# Side-chain changes in a minibinder against an ester cyclase

Target, an ester cyclase: MGVEENKATVQMFYDEVLNRGNLDVIDKMTAENYVDHTAPPGMPPGREGEKQWFTMLRAAFPDGQTTIDDIIAEGDKVAVRATMTGTHQGDFMGIPATGKPVTISGIDVTRFHEGQSVEHWGQWDMAALMQQLGVAPPPPQALETPEESETPEESENE

Starting minibinder, 66 residues: MSRKELERLLQAFLFYIHFQGIKPWDEEAMEEAKEFIKFNKLTKEEAKLFIKMFKEAAEEEKERSR

Computed backbone of the complex, before any changes:
Amino acid sequence: MGVEENKATVQMFYDEVLNRGNLDVIDKMTAENYVDHTAPPGMPPGREGEKQWFTMLRAAFPDGQTTIDDIIAEGDKVAVRATMTGTHQGDFMGIPATGKPVTISGIDVTRFHEGQSVEHWGQWDMAALMQQLGVAPPPPQALETPEESETPEESENE
Amino acid sequence: MSRKELERLLQAFLFYIHFQGIKPWDEEAMEEAKEFIKFNKLTKEEAKLFIKMFKEAAEEEKERSR
């Protein structure tokens, strides 16, 4: 069944590419004319752009680890909810290494054809990443720490 | 800050709005640029150059996207 094979391919991609930096598997798993709708401007099209993106990402976060939190598949698509952690130890998009730890989450949706990925949509919290690196301002609602459970439910007792 | 440092900051800014789903030619992108300039404490001259480079990059991307 294509669904289970596609899920296994996605899990292997996370393990080999994201977590081990083994970019050679992209040549097997990703179609040459692959389309990534969320690729930053200026990346080459296709499989080559994917390789360049992950090359940069591994150099910037050599200890980066991405954990699959949920994986769901139907038809020719696989959706993953994931969390990435790492330490900023190399150049990332022109930002010199800051040494700061990062944690971001996201969702990847990948479309498959004949066992290869052909199309991708991603929504990763890169704003949070840039904020954690100290390059972008924190969001306005981050005025107090939420760690003390200062939730709206406690405010309702007033 | 040097011109090269401003170019790097522009790339960071363009990434920042890209992943928020903001097109660089939208009015929202200019509002974000102003906050970004303020946060990074650019001088008046640095801000002027940054905005110029941002507008050029936005126009180039708009032409490619049609």

The site was largely nonpolar and built mostly from target loops. Helix 1 of the starting binder lay against the loop from Thr38 to Pro41, the loop around Met93 and Gly94, and the helix carrying Met126, Ala127 and Met130. Binder helix 2 met the proline-rich target stretch that begins at Gly134, while helix 3 had little contact.

All structures and effects on binding were computed, not measured, and may be mistaken. Each candidate carried one change to the reference, meaning the best design up to that point.

## Helix 1 at the target helix, and the end of helix 3

Changing binder Tyr16 to Arg lowered predicted affinity. The tyrosine had rested against target Ala127, Met130 and Ala136, whereas the arginine candidate could not be placed reliably. A flexible, charged side chain was probably a poor substitute for a ring on this nonpolar patch. The starting design remained the reference.

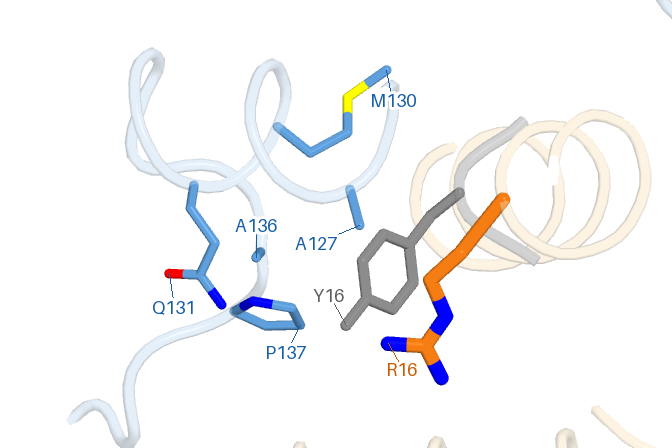
Binder Tyr16 to Arg, with the old side chain in gray, the new one in orange, and target Ala127, Met130, Gln131, Ala136 and Pro137 in blue. Throughout, dashed lines are the polar contacts of just the one model drawn; a bond that most other predictions lack is treated as absent in the text.

With binder Arg64 changed to Phe, predicted affinity stayed about level, and the change was dropped. Neither residue, near the end of helix 3, made lasting contact with the target, so the added ring apparently had nothing to cover.

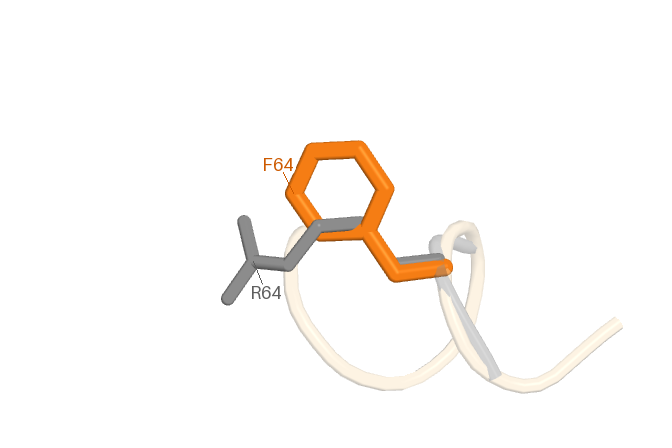
Binder Arg64 to Phe, with the old binder laid onto the new pose and no target residue near enough to draw.

## Helix 2 along the proline-rich stretch

Changing binder Phe36 to Trp raised predicted affinity, and this candidate became the reference. Phenylalanine had touched target Val135 and Ala136; tryptophan kept both and also reached Pro137. Proline rings sit well against aromatic faces, so the broader indole probably helped by covering more of this stretch.

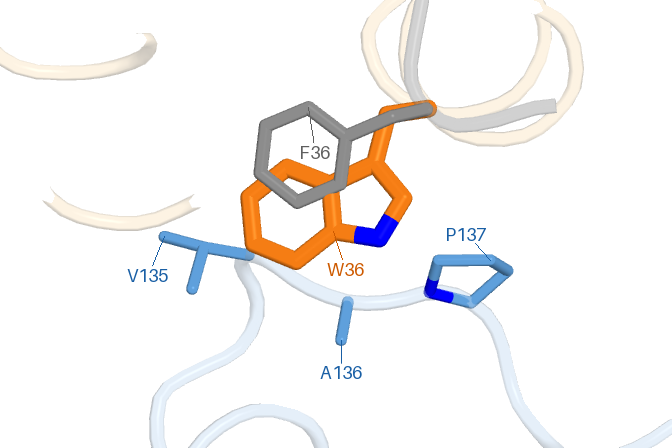
Binder Phe36 to Trp beside target Val135, Ala136 and Pro137.

When binder Phe39 was changed to Glu, predicted affinity fell, so Phe39 stayed. Its ring, one helical turn from Trp36, had lain along target Val135, Ala136, Pro137 and Pro138. With glutamate, the binding arrangement was uncertain. These target side chains offer a carboxylate no partner, which likely left the cost of shedding its water unpaid.

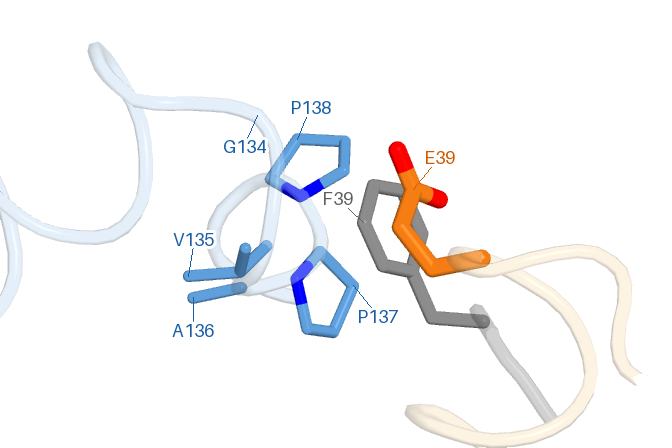
Binder Phe39 to Glu beside the target stretch from Gly134 to Pro138.

## Helix 1 at the target's Pro40 loop

Changing binder His18 to Ile brought predicted affinity down, and the candidate was set aside. Histidine had formed a hydrogen bond to the backbone of target Ala39 and leaned on Pro40 and Pro41. No dependable pose emerged with isoleucine. Its branched side chain has neither a flat ring nor a hydrogen-bonding group, and either absence could have mattered.

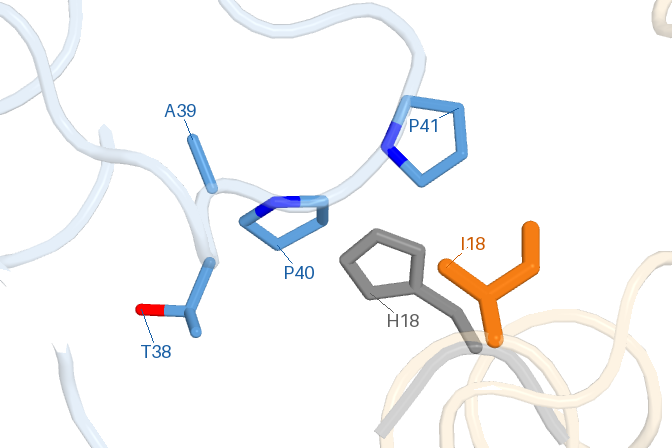
Binder His18 to Ile, with the variant laid onto the earlier design's pose, beside target Thr38, Ala39, Pro40 and Pro41.

Changing binder His18 to Trp lifted predicted affinity, and Trp18 joined Trp36 in the reference. The hydrogen bond to target Ala39 disappeared, but the indole spread across Thr38, Ala39, Pro40 and Pro41. That bond was therefore dispensable here. Read alongside the isoleucine result, this suggested that the loop favored a broad, flat ring more than nonpolar character alone.

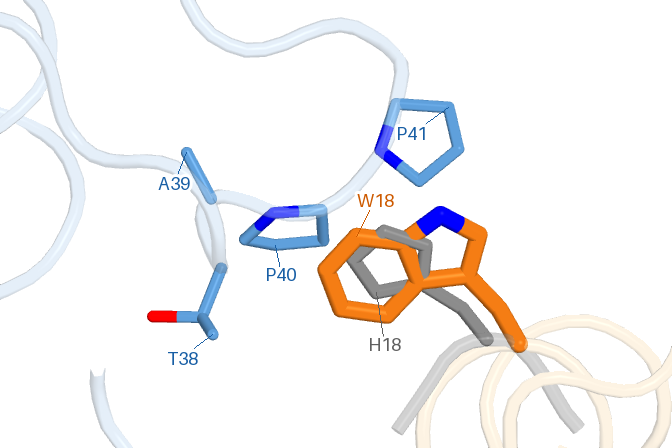
Binder His18 to Trp beside target Thr38, Ala39, Pro40 and Pro41.

## Both helices around target Ala136

Returning binder Trp36 to Phe made predicted affinity fall, and the reference kept its tryptophan. The smaller ring held only target Val135, giving up Ala136 and Pro137, and binder Phe39 lost touch with target Pro138. The preference for tryptophan thus held with Trp18 present, perhaps partly because the indole helped seat the neighboring ring.

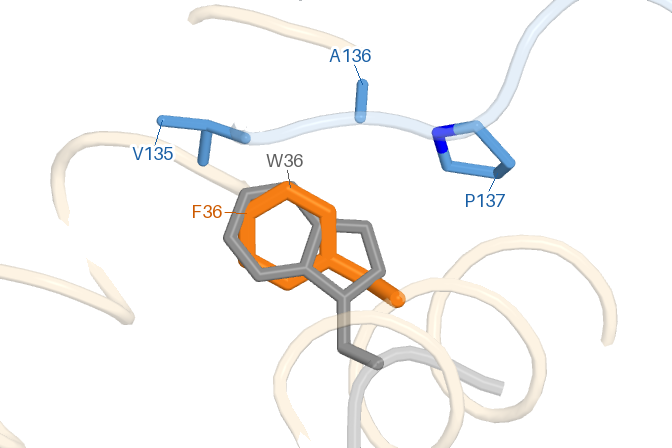
Binder Trp36 to Phe beside target Val135, Ala136 and Pro137.

With binder Tyr16 changed to Leu, predicted affinity fell sharply, and Tyr16 was retained. Tyrosine had bridged Ala127 and Met130 on the target helix and Ala136 in the following loop, while the leucine candidate had no trustworthy placement. Since both a charged and a nonpolar replacement lost ground, the reach and flat shape of tyrosine were probably what this position needed.

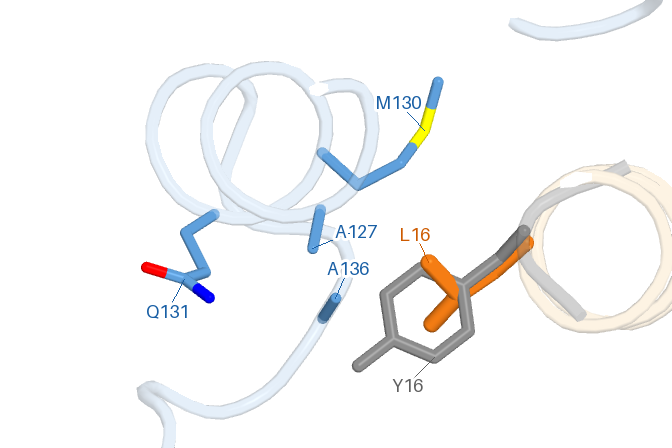
Binder Tyr16 to Leu beside target Ala127, Met130, Gln131 and Ala136.

## Helix 1 beside target Met93

Changing binder Gln11 to Glu produced a rise in predicted affinity, and Glu11 was carried forward. Both side chains lay against target Met93 and Gly94, and elsewhere binder Trp18 lost its contact with target Thr38. The change added a negative charge at nearly constant size, but no salt bridge to the target appeared. The contacts did not explain the gain.

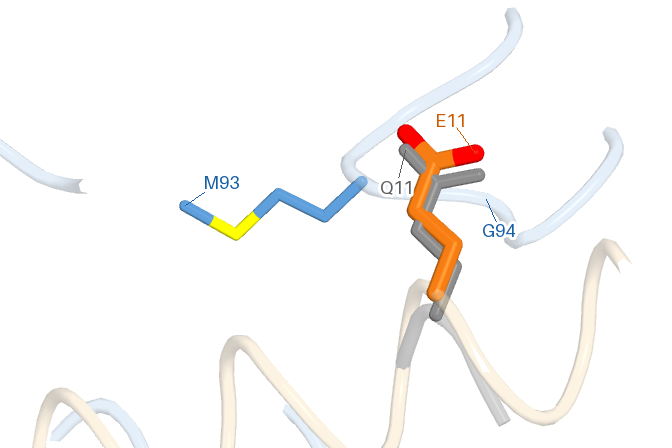
Binder Gln11 to Glu beside target Met93 and Gly94.

## Helix 2 around target Val135

When binder Phe39 was changed to Ile, predicted affinity fell steeply, and the reference stood. Phenylalanine had spanned the target from Gly134 to Pro138, but isoleucine reached only Ala136 and Pro137. Together with the glutamate result, this pointed to a need for a wide aromatic face along the loop, which a compact, branched side chain could not supply.

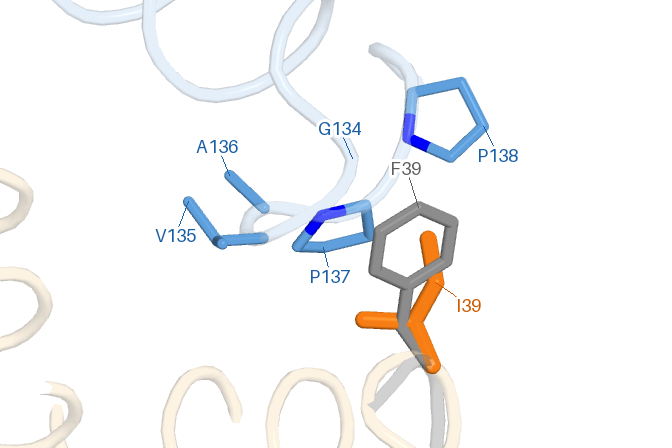
Binder Phe39 to Ile, with the old binder laid onto the new pose, beside target Gly134 through Pro138.

When binder Asn40 was changed to His, predicted affinity rose, and His40 entered the reference. Asparagine had made a hydrogen bond to the backbone of target Val135. Histidine preserved that bond and also pressed against the valine. The benefit plausibly came from a ring that could satisfy a polar backbone group while covering nearby nonpolar surface.

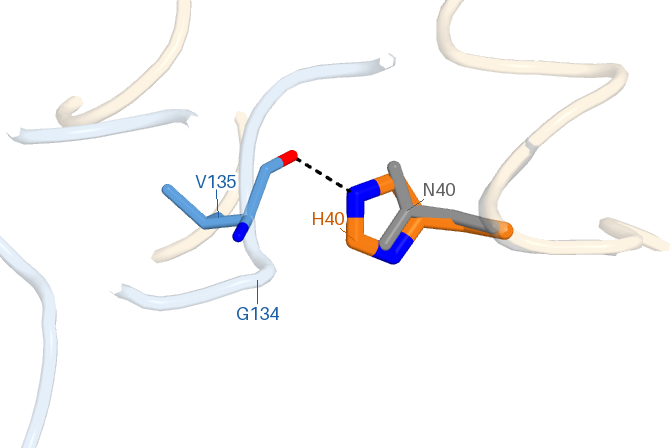
Binder Asn40 to His, with the old binder laid onto the new pose, beside target Gly134 and Val135.

## The binder's connecting loop and helices 2 and 3

Changing binder Asp26 to Ala left predicted affinity essentially unchanged, so Asp26 stayed. This position, in the loop between helices 1 and 2, had no stable target contact with either residue. Its negative charge seemed to matter little to the interface.

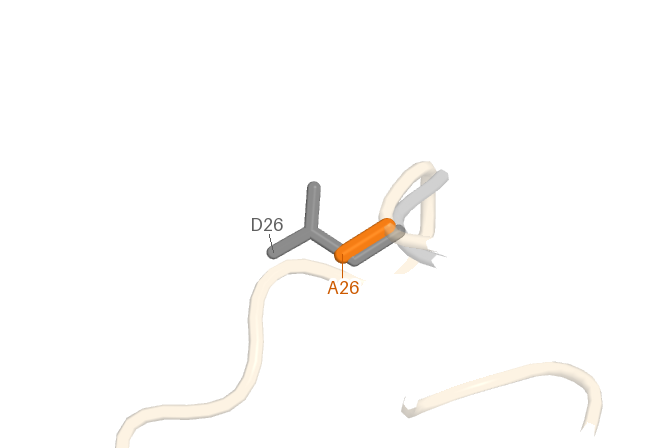
Binder Asp26 to Ala, with no target residue close enough to be drawn.

With binder Lys62 changed to Arg, predicted affinity held about steady, and the change was not adopted. The swap preserved a positive charge on helix 3, where neither side chain consistently reached the target.

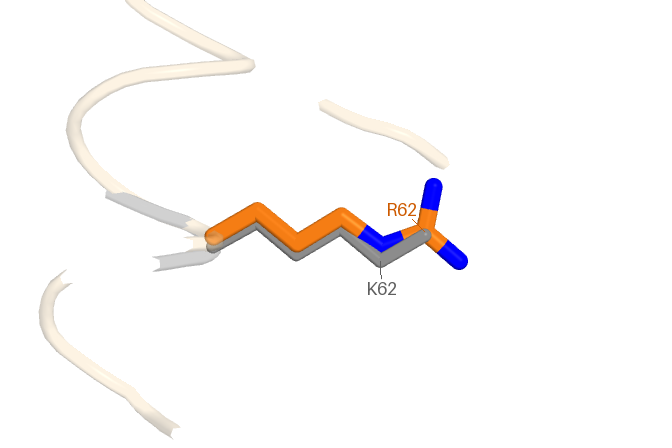
Binder Lys62 to Arg, with no target residue within drawing range.

Changing binder Ala33 to Leu made no clear difference to predicted affinity, and the reference kept alanine. Although it shared helix 2 with Trp36 and Phe39, this position did not engage the target steadily before or after. The extra nonpolar bulk presumably found no target surface to bury.

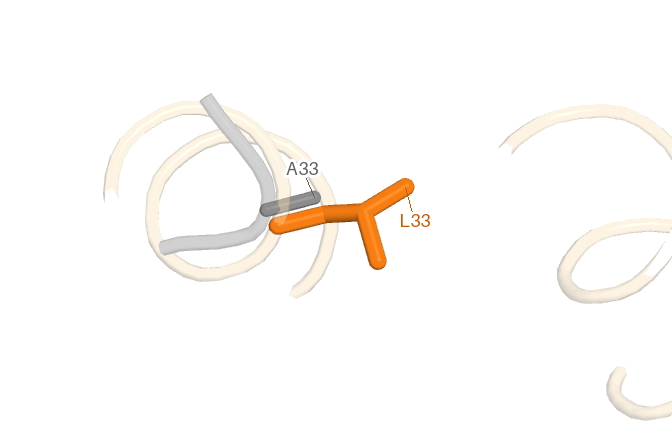
Binder Ala33 to Leu, with no target residue near enough to show.

## The target's Val135 and Gly94 loops

Changing binder Trp36 to Tyr caused a large fall in predicted affinity, and Trp36 remained. Tyrosine still touched target Val135 and Ala136 and added a hydrogen bond to the Val135 backbone, but it missed Pro137. Binder Arg8 also lost its hydrogen bond to the backbone of target Gly94. Neither smaller ring tried here reached Pro137, suggesting that the span of the indole was worth more than an added polar bond.

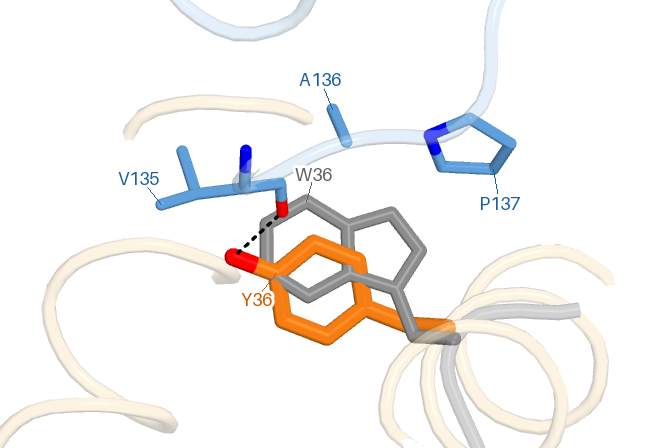
Binder Trp36 to Tyr beside target Val135, Ala136 and Pro137.

With binder Arg8 changed to Thr, predicted affinity fell, and the change was discarded. From helix 1, arginine had formed a salt bridge with target Asp91, hydrogen-bonded to the Gly94 backbone, and lain against Gly94 and Pro96. Threonine kept only the packing against Gly94, and binder Glu11 lost its contacts with target Met93 and Gly94. The length and positive charge of arginine probably helped hold this part of the helix to the loop.

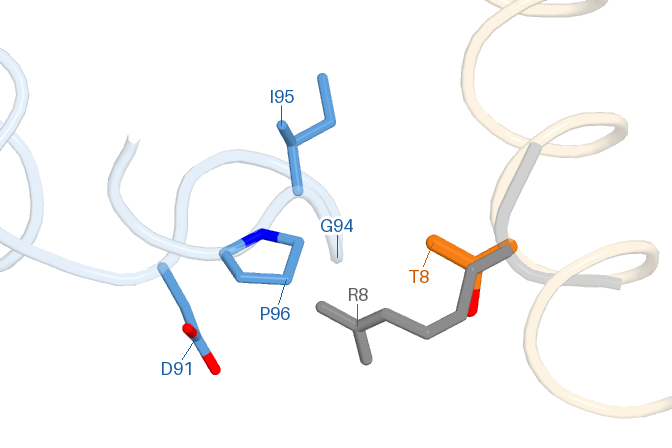
Binder Arg8 to Thr beside target Asp91, Gly94, Ile95 and Pro96.

## The whole interface

The best design combined Gln11 to Glu, His18 to Trp, Phe36 to Trp and Asn40 to His. Its predicted affinity was far above that of the start, and its interface was modelled with confidence.

Final sequence: MSRKELERLLEAFLFYIWFQGIKPWDEEAMEEAKEWIKFHKLTKEEAKLFIKMFKEAAEEEKERSR

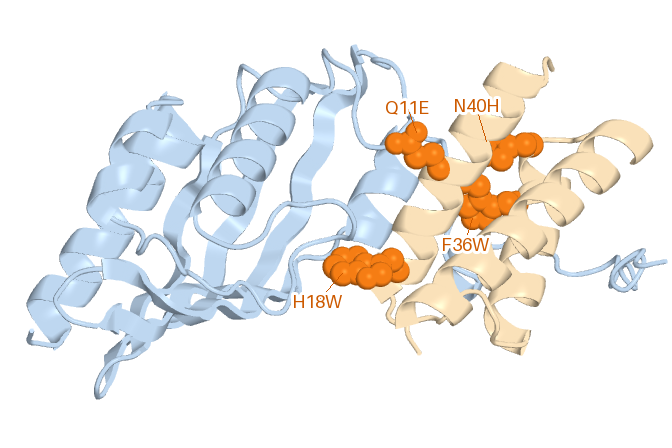
The final complex, with the target in pale blue, the binder in pale orange, and side chains that differ from the start as orange spheres.

The predictions favored broad aromatic side chains on this target's nonpolar surfaces. Binder Trp18 covered target Thr38 to Pro41, binder Trp36 and Phe39 covered the proline-rich stretch, and binder Tyr16 linked that stretch to the target helix. Binder Ala12, Phe15, Phe19 and Gln20 also made contact, but were never varied.

Among polar binder residues, the predictions favored a long, positive Arg8 reaching target Asp91 and Gly94, and a His40 that both hydrogen-bonded to target Val135 and rested against it. They also favored Glu11, for reasons that remained unclear. They went against charged or aliphatic replacements at positions 16 and 39, isoleucine at 18, smaller rings at 36 and a short threonine at 8. The changes tried away from the target, at 26, 33, 62 and 64, brought no predicted benefit.